The starting design was an antibody Fv modelled against the sulfur carrier subunit of bacterial molybdopterin synthase, with its CDR-H2 lying along the target and its CDR-H3 and CDR-L3 beside the C-terminal tail. All structures and binding effects described here were computed, and none was measured.

Target sequence: MTRILYFGRVAEKLGTEGALELPAEGLTVREIRRRLADQDEVAADALIRSDVRASVDQVIAGEDALARPDQEIAFFSIFSGG

Starting design: VH: QVQLVQSGAEVKKPGSSVKVSCKASGGISDDYIISWVRQAPGQGLEWMGWIMLDFGITNYAQKFQGRVIITADESSNTAYMELNSLKSEDTAVYYCAKMYVSDDPDDDDDDDENSFIWGQGTMVTVSS VL: DIVLTQTPLSLPVSLGDQASISCRSSQSLLDSDDDDLLHWYLQKPGQSPKLLIYKVSERASGVPDRFSGSGSGTDFTLKISRVEAEDLGVYFCSQIDHDIEATFGAGTKLELK

Backbone model:
């Protein structure tokens, strides 16, 4: 199981961490998001919003970016609150 | 009152690197995003990238990918921008800025304005 | 990738003139709450940009009411009802939200004839 980090408004709905089984060669961000969203309706609602971004090893990653189990993978909203 | 204070001007030779600091003072929230923007003499504003101070997550403009490294020291509320392999066309004033608007509905309108704060700029001159 | 196109690039005026500056976005700037996150800065020579108007029409603290912003979606306008000497400089529009990158217009230089 690979740890998935959540920040900001995503963390408010899902907590600070999720988990997903990743193959050694990795999955695209798009596929990781889809599989996390498939876990339950709350995860789907939190992750499919257009303002939810991903990072891989602390760099913003597009939907086609590859993420492997040994990398830090996070989902978050870029909007910050006061 | 939040302020962004940058390191002093630098003169560099082509092929070298420069690292500019940006210290935020006056109480910063954990969600602080610092952008780096440069302006060559007589030119417009060019966004280089940003960092989330408390998480270390970065985004870089494609033009600078591979040459710019943006880092942060959360304990000192300081962001850094390092530009490598300098060329004469990198001569510019480099700004750090807070530019992202809060979408919290409980925020005062004054808090929205406080999301737009620019450092004083750092002149970097690249010459042989 | 959002492109902001400002017109005109140079705007010669006499003091007391009305001035109008256009900013056009290649994509709609409306967010999920129907807010346009389009902002205006003024940069005077030798200074950093200073916020003038945020979210299309909200004047920053200390900005006189002769400055007004309007527009929505893709077309935005900054107006100055009576240009004063302190208003001279370069005006930039910007957007920050829709592609997680900041984008700036090329600038409009407001200068005396």
């Amino acid at each position: 199981m690979t740890r998935i980090l959540y920040f900001g408004r995503v963390a408010e709905k899902l907590g600070t961490e999720g988990a997903l089984e990743l193959p050694a060669e990795g999955l695209t961000v798009r596929e990781i998001r889809r599989r996390l969203a498939d876990q339950d309706e709350v995860a789907a609602d939190a992750l499919i919003r257009s303002d939810v971004r991903a990072s891989v090893d602390q760099v913003i990653a597009g939907e086609d970016a590859l993420a492997r189990p040994d990398q830090e993978i996070a989902f978050f909203s870029i909007f910050s609150g006061g | 009152q939040v302020q962004l204070v940058q390191s002093g001007a630098e003169v560099k030779k082509p092929g070298s690197s420069v690292k500019v600091s940006c210290k935020a003072s006056g109480g910063i929230s954990d969600d602080y995003i610092i952008s780096w923007v440069r302006q060559a003499p007589g030119q417009g504003l060019e966004w280089m990238g940003w960092i989330m101070l408390d998480f270390g997550i970065t985004n870089y403009a494609q033009k600078f990918q591979g040459r710019v490294i943006i880092t942060a020291d959360e304990s000192s509320n300081t962001a850094y921008m390092e530009l490598n392999s300098l060329k004469s066309e990198d001569t510019a004033v480099y700004y750090c800025a807070k530019m992202y608007v809060s979408d919290d509905p409980d925020d005062d309108d004054d808090d929205d304005e406080n999301s737009f704060i620019w450092g004083q700029g750092t002149m970097v001159t690249v010459s042989s | 990738d959002i492109v902001l196109t400002q017109t005109p690039l140079s705007l010669p005026v006499s003091l007391g003139d009305q001035a109008s500056i256009s900013c056009r976005s290649s994509q709609s700037l409306l967010d999920s709450d129907d807010d346009d996150l389009l902002h205006w800065y003024l940069q005077k020579p030798g200074q950093s940009p200073k916020l003038l108007i945020y979210k299309v029409s909200e004047r920053a603290s200390g900005v006189p009411d002769r400055f007004s912003g309007s527009g929505s979606g893709t077309d935005f306008t900054l107006k100055i009802s009576r240009v004063e000497a302190e208003d001279l400089g370069v005006y930039f529009c910007s957007q920050i939200d829709h592609d997680i990158e900041a984008t700036f217009g090329a600038g409009t230089k407001l200068e005396l004839k």

Residues were numbered sequentially along each chain, with binder residues marked VH or VL. In CDR-H2, VH I57 nestled among target F7, S55, Q58, I60 and F76, while VH T58 formed backbone hydrogen bonds with target Q58 and I60. Around them, VH F55 met target F7, VH M52 met target F76, and VH N59 met target I60. VH W50 and VL I100 both rested against target I60 and I78. From CDR-H3, VH Y100 reached target I78 and VH D103 reached target F79. A script chose the mutations, and each mutant was made from and compared with the best design so far, the current lead.

## Mutant 1: VH 101

Mutating VH V to I at position 101 left predicted affinity about the same. Valine had grazed target F79 and S80, and isoleucine, in a shifted pose, only grazed F79. The extra carbon apparently found little to bury, and the starting design remained the lead.

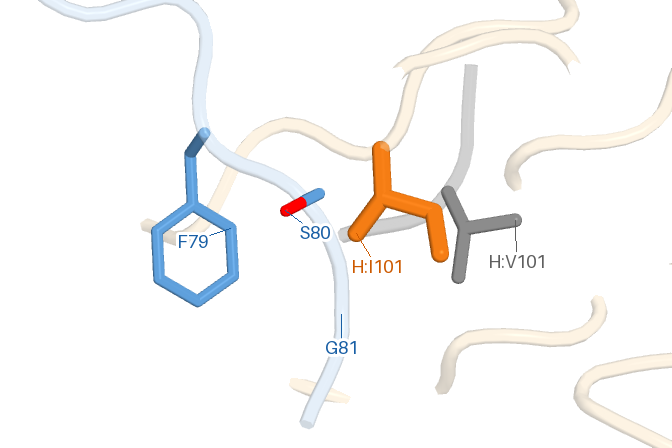
VH V to I at position 101 is shown beside target F79, S80 and G81, with the old side chain gray, the new one orange and the target residues blue. Dashes in these pictures mark polar contacts in a single prediction; a bond that most other predictions lack is treated as absent in the text.

## Mutant 2: VH 55

With VH F to H at position 55, predicted affinity rose. Like phenylalanine, histidine lay against target F7 and made a backbone hydrogen bond to target Q58. A smaller, more polar ring may have suited the site, but the unchanged contacts did not explain the gain. This mutant became the current lead.

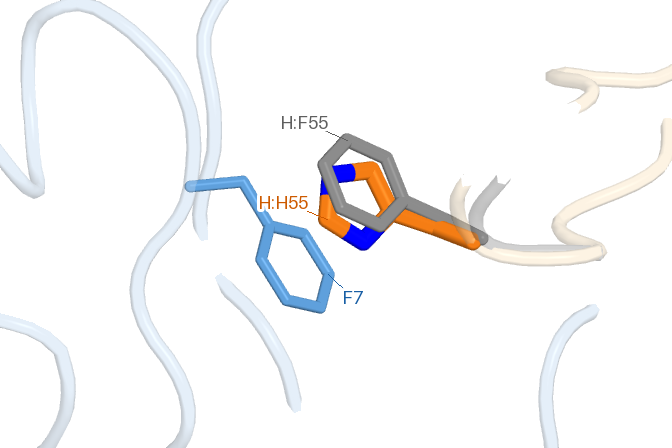
VH F to H at position 55 is shown beside target F7.

## Mutant 3: VL 60

VL A to V at position 60 made no appreciable difference to predicted affinity. Neither residue engaged the target from this CDR-L2 site. The pose moved and VL I100 regained contact with target I78, but the mutation was not kept.

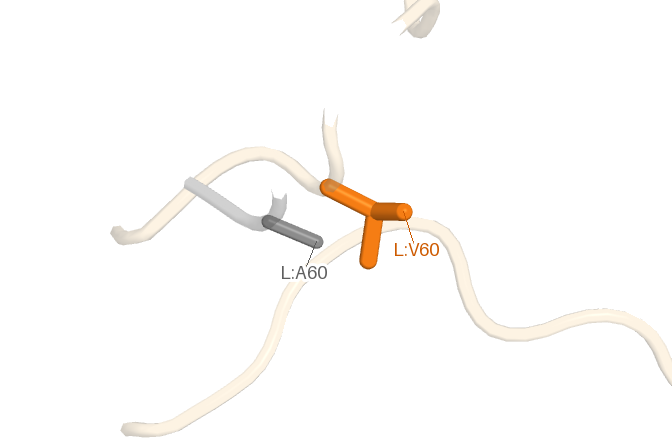
VL A to V at position 60 is shown, with no target residue near enough to draw.

## Mutant 4: VH 101 and 103

Pairing VH V to Y at position 101 with VH D to E at position 103 held predicted affinity roughly level. Where valine had brushed target S80, tyrosine lay against F79, G81 and G82 and bonded backbone to backbone with F79. Glutamate lost the aspartate's salt bridge to target R9, but also escaped the like charge of target D51. In the shifted pose, VH D104 took over the bridge. The richer contacts brought no net benefit, and the lead stood.

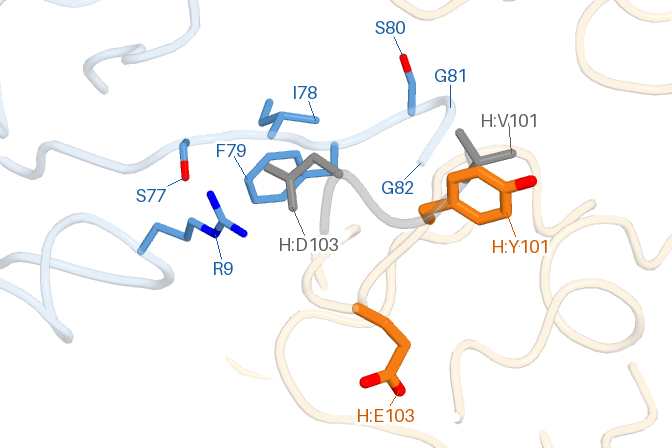
VH V to Y at position 101 and D to E at position 103 are shown with target R9 and S77 through G82.

## Mutant 5: VH 50 and 59, VL 32

When VH W to S at position 50, VH N to I at position 59 and VL S to G at position 32 were combined, predicted affinity fell. The tryptophan had covered target I60 and I78, whereas serine held neither. VH I59 preserved contact with target I60, VL G32 lost a faint touch on target S50, and the pose shifted. Removal of the large aromatic surface was the likeliest cause, though it was not tested alone. The mutant was discarded.

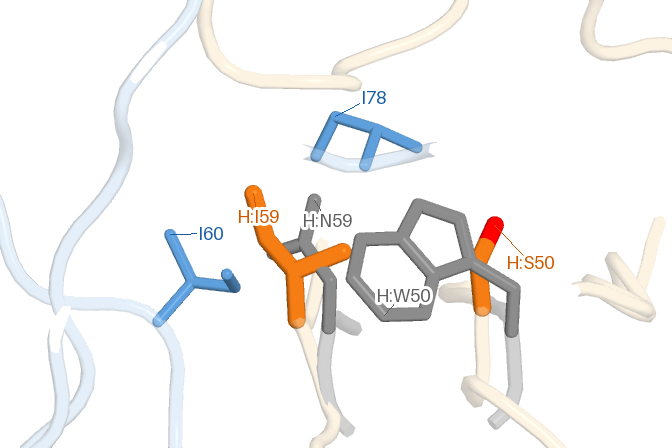
VH W to S at position 50 and N to I at position 59 are shown with target I60 and I78.

## Mutant 6: VH 57, VL 32 and 37

VH I to G at position 57, VL S to A at position 32 and VL L to Y at position 37 together produced a steep fall in predicted affinity. Isoleucine had filled the space among target F7, S55, Q58, I60 and F76, while glycine merely skimmed Q58. VL A32 lost the light contact with target S50. The shifted pose added contacts, including VL Y37 with target G81 and VH H55 with target F76, but these probably could not replace the missing hydrophobic anchor. The lead was retained.

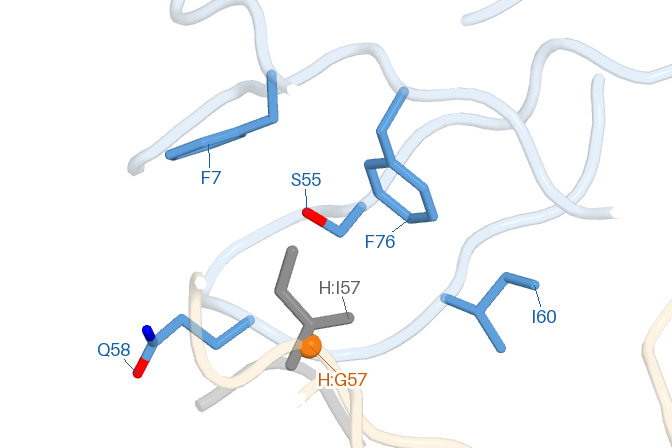
VH I to G at position 57 is shown among target F7, S55, Q58, I60 and F76.

## Mutant 7: VH 102 and 105

After VH S to E at position 102 and VH P to D at position 105, predicted affinity was essentially unchanged. The pose shifted, and glutamate leaned on target S80, which serine had only brushed. Neither residue at VH 105 made a lasting contact. The pair did not displace the lead.

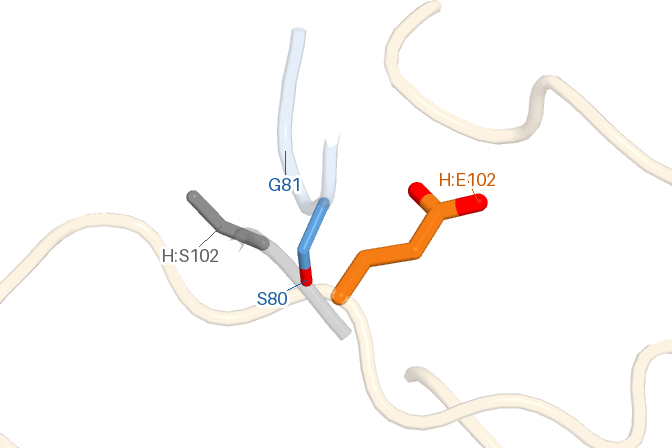
VH S to E at position 102 is shown with target S80 and G81.

## Mutant 8: VH 102 and 105, VL 98

Combining VH S to E at position 102 and VH P to D at position 105 with VL H to G at position 98 raised predicted affinity. Histidine had pressed against target R53 and hydrogen-bonded to it, and glycine kept only the backbone bond. In the new pose, neither acidic residue held the target, and VL I100 gained contact with target I78.

Since the VH pair alone had been neutral, the comparison pointed to VL G98, at least in this background. Glycine may have let CDR-L3 settle more comfortably. All three mutations were carried forward.

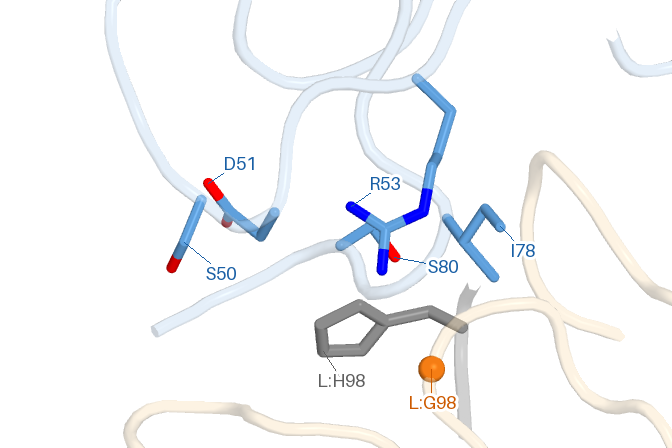
VL H to G at position 98 is shown with target S50, D51, R53, I78 and S80.

## Mutant 9: VL 33 and 100

VL D to K at position 33 and VL I to L at position 100 brought a rise in predicted affinity. VL 33 had no stable contact before or after. Leucine kept the isoleucine's contact with target F79 but gave up I78, while neighbouring VL D99 came to rest against target R53. Better seating of CDR-L3 or reduced negative charge on this acidic binder could have contributed, and the two were not separated. Both mutations entered the current lead.

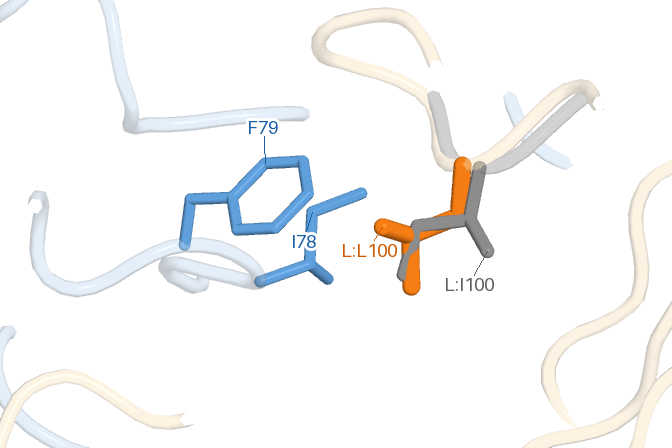
VL I to L at position 100 is shown with target I78 and F79.

## Mutant 10: VL 99 and 100

With VL D to S at position 99 and VL L to V at position 100, predicted affinity dropped. Aspartate had lain against target R53 in a salt bridge, for which serine offered just a hydrogen bond. The shorter valine lost the leucine's hold on target F79. Either loss could have mattered, and neither mutation was kept.

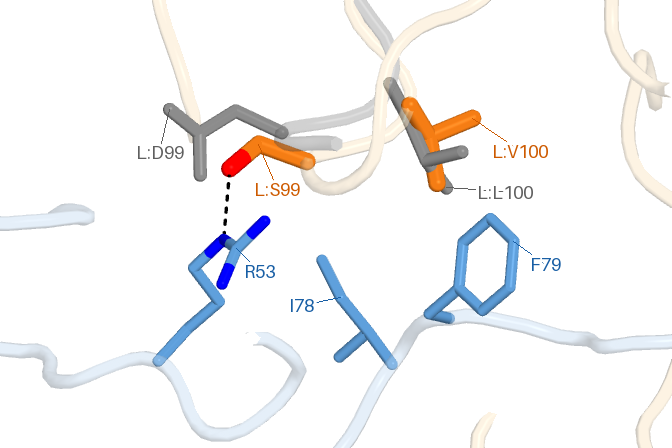
VL D to S at position 99 and L to V at position 100 are shown with target R53, I78 and F79.

## Mutant 11: VH 56, VL 98

Introducing VH G to N at position 56 and VL G to Y at position 98 lowered predicted affinity. VH 56 remained in glancing contact with target Q58. Tyrosine spread across target S50, D51 and F79 and hydrogen-bonded to S50, but the backbone bond to target R53 disappeared. Replacing either glycine may have strained its loop, and the mutant was set aside.

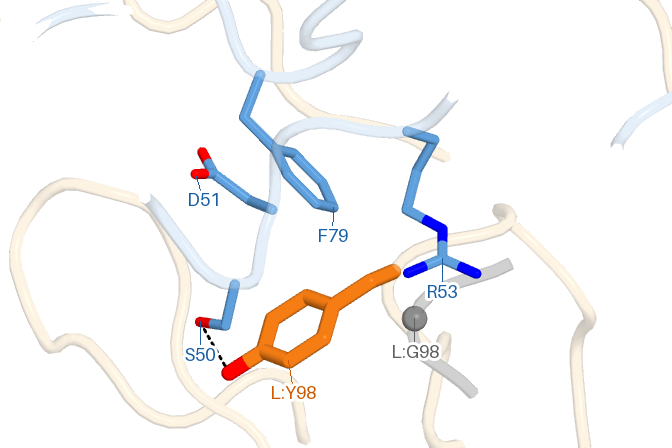
VL G to Y at position 98 is shown with target S50, D51, R53 and F79.

## Mutant 12: VL 37

On its own, VL L to Y at position 37 left predicted affinity about where it was. Tyrosine reached target S80, whereas leucine had no regular partner. The mutation was not adopted, but its neutrality here strengthened the suspicion that losing VH I57 had driven the fall in mutant 6.

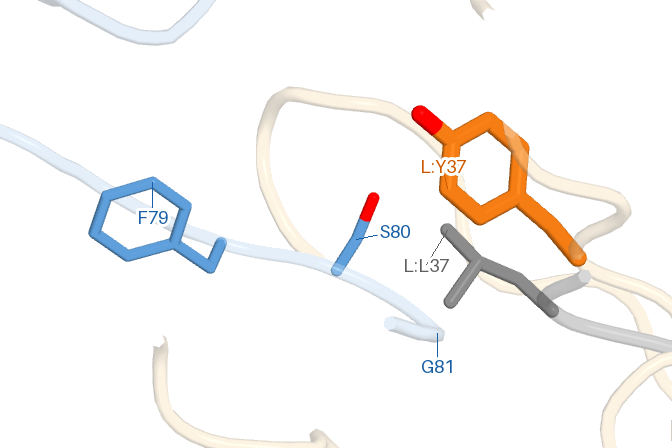
VL L to Y at position 37 is shown with target F79, S80 and G81.

## Mutant 13: VH 101 and 103, VL 37

VH V to Y at position 101, VH D to E at position 103 and VL L to Y at position 37 yielded much the same predicted affinity as the lead. VH Y101 only grazed target F79, as valine had, and VL Y37 found no consistent contact. Glutamate gave up both the salt bridge and the backbone hydrogen bond to target R9, suggesting that this link was dispensable. The lead was unchanged.

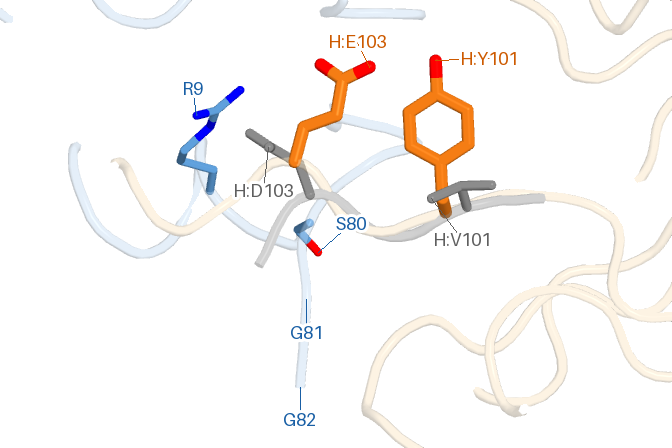
VH V to Y at position 101 and D to E at position 103 are shown with target R9, S80, G81 and G82.

## Mutant 14: VL 97 and 100

Following VL D to E at position 97 and VL L to F at position 100, predicted affinity fell. Neither acid at VL 97 engaged the target. Phenylalanine reached target I78 as well as F79, but VL D99 now rested against target I60 instead of R53. The bulkier ring may have disturbed the loop's fit, although its effect was not isolated. Both mutations were dropped.

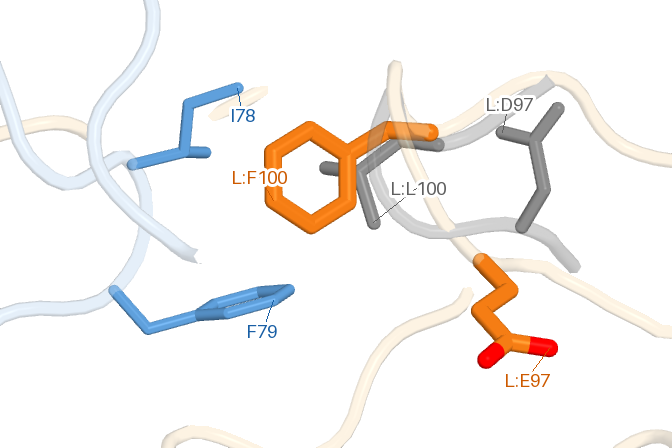
VL D to E at position 97 and L to F at position 100 are shown with target I78 and F79.

## Mutant 15: VH 115

The single mutation VH S to V at position 115 reduced predicted affinity and was rejected. Neither residue had a persistent target contact, so direct interactions offered no explanation. The pose did shift, perhaps because a branched side chain near the base of CDR-H3 altered the loop.

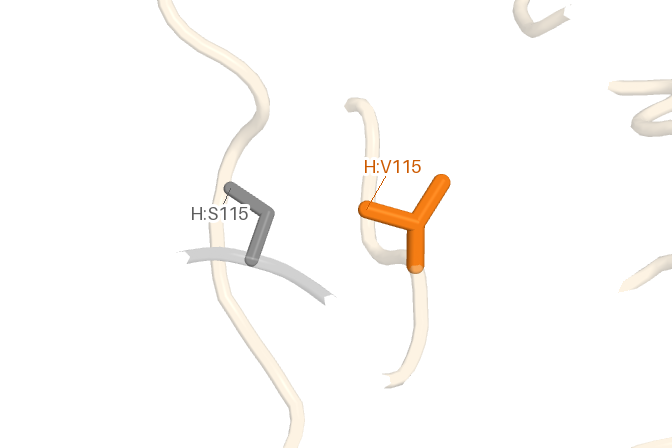
VH S to V at position 115 is shown with the old binder laid onto the new pose and no target residue near enough to draw.

## Mutant 16: VL 98 and 100

When VL G to Y at position 98 accompanied VL L to V at position 100, predicted affinity declined. Tyrosine exchanged the backbone bond to target R53 for contact with target D51, while valine this time maintained contact with target F79. VL K33 also came near the like charge of target R49. As in mutant 11, tyrosine coincided with loss of the R53 bond, a plausible shared cause. The lead stayed in place.

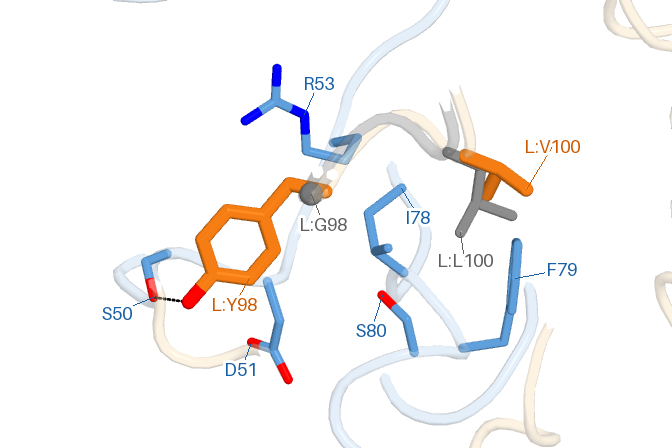
VL G to Y at position 98 and L to V at position 100 are shown with target residues including D51, R53 and F79.

## Mutant 17: VH 55 and 103, VL 97

VH H to I at position 55, VH D to E at position 103 and VL D to N at position 97 had little net effect on predicted affinity. Isoleucine reproduced the histidine's contacts with target F7 and Q58. Glutamate left target R9 and brushed S80 and G81, while VL 97 remained unengaged. New contacts of VH Y60 with target V59 and VL D99 with target I60 did not make this mutant the lead.

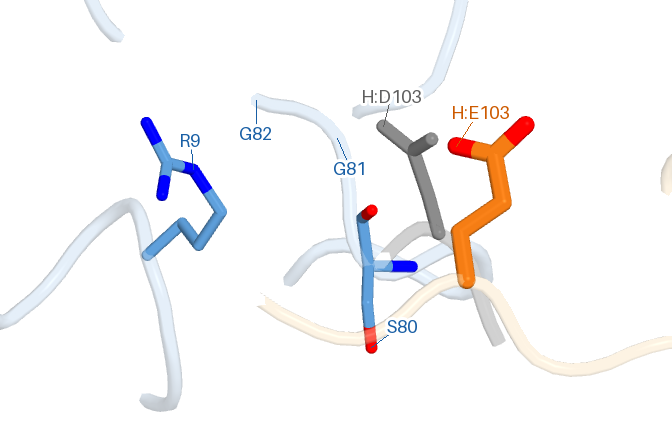
VH D to E at position 103 is shown with target R9, S80, G81 and G82.

## Mutant 18: VH 55

Tested alone, VH H to I at position 55 kept predicted affinity about level. Contact with target F7 and the backbone bond to target Q58 persisted, and the added contacts with target V59 and I60 recurred. An aromatic ring thus seemed unnecessary here, but the lead kept its histidine.

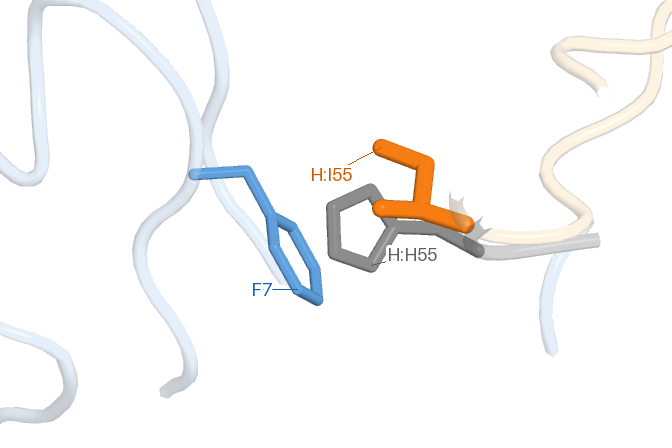
VH H to I at position 55 is shown beside target F7.

## The resulting design

The best design was mutant 9, with a confidently modelled interface and a predicted affinity far above that of the start. In VH it carried F to H at position 55, S to E at position 102 and P to D at position 105. In VL it carried D to K at position 33, H to G at position 98 and I to L at position 100.

Final design: VH: QVQLVQSGAEVKKPGSSVKVSCKASGGISDDYIISWVRQAPGQGLEWMGWIMLDHGITNYAQKFQGRVIITADESSNTAYMELNSLKSEDTAVYYCAKMYVEDDDDDDDDDDENSFIWGQGTMVTVSS VL: DIVLTQTPLSLPVSLGDQASISCRSSQSLLDSKDDDLLHWYLQKPGQSPKLLIYKVSERASGVPDRFSGSGSGTDFTLKISRVEAEDLGVYFCSQIDGDLEATFGAGTKLELK

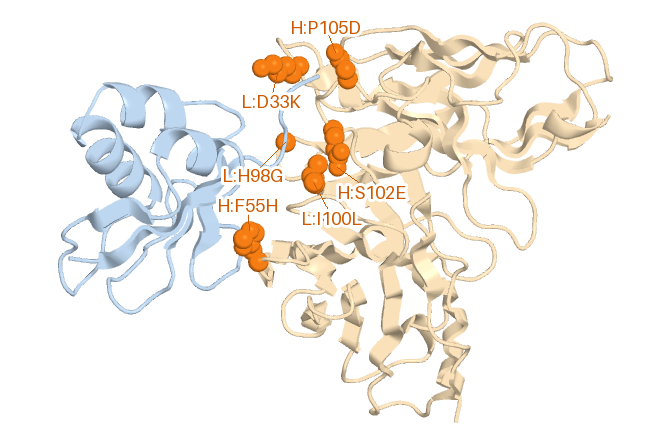
The final complex is shown with the target pale blue, the binder pale orange and the side chains that differ from the start as orange spheres.

Against this target, the predictions favored a hydrophobic CDR-H2 anchor: VH I57 among target F7, I60 and F76, a large aromatic at VH 50 over target I60, and the VH T58 backbone paired with target Q58 and I60. At VH 55, histidine outperformed phenylalanine, and isoleucine served about as well as histidine. In CDR-L3, they favored glycine at VL 98 and aspartate at VL 99 to hold target R53, with leucine at VL 100 against target F79.

Extra contacts with target S80 through G82 offered little predicted benefit, and the VH D103 bridge to target R9 appeared optional. The changes to avoid, mostly inferred from combined mutations, were shrinking VH W50 or I57, placing valine at VH 115, putting tyrosine at VL 98, removing the charge at VL 99, and replacing VL L100 with a shorter or bulkier side chain.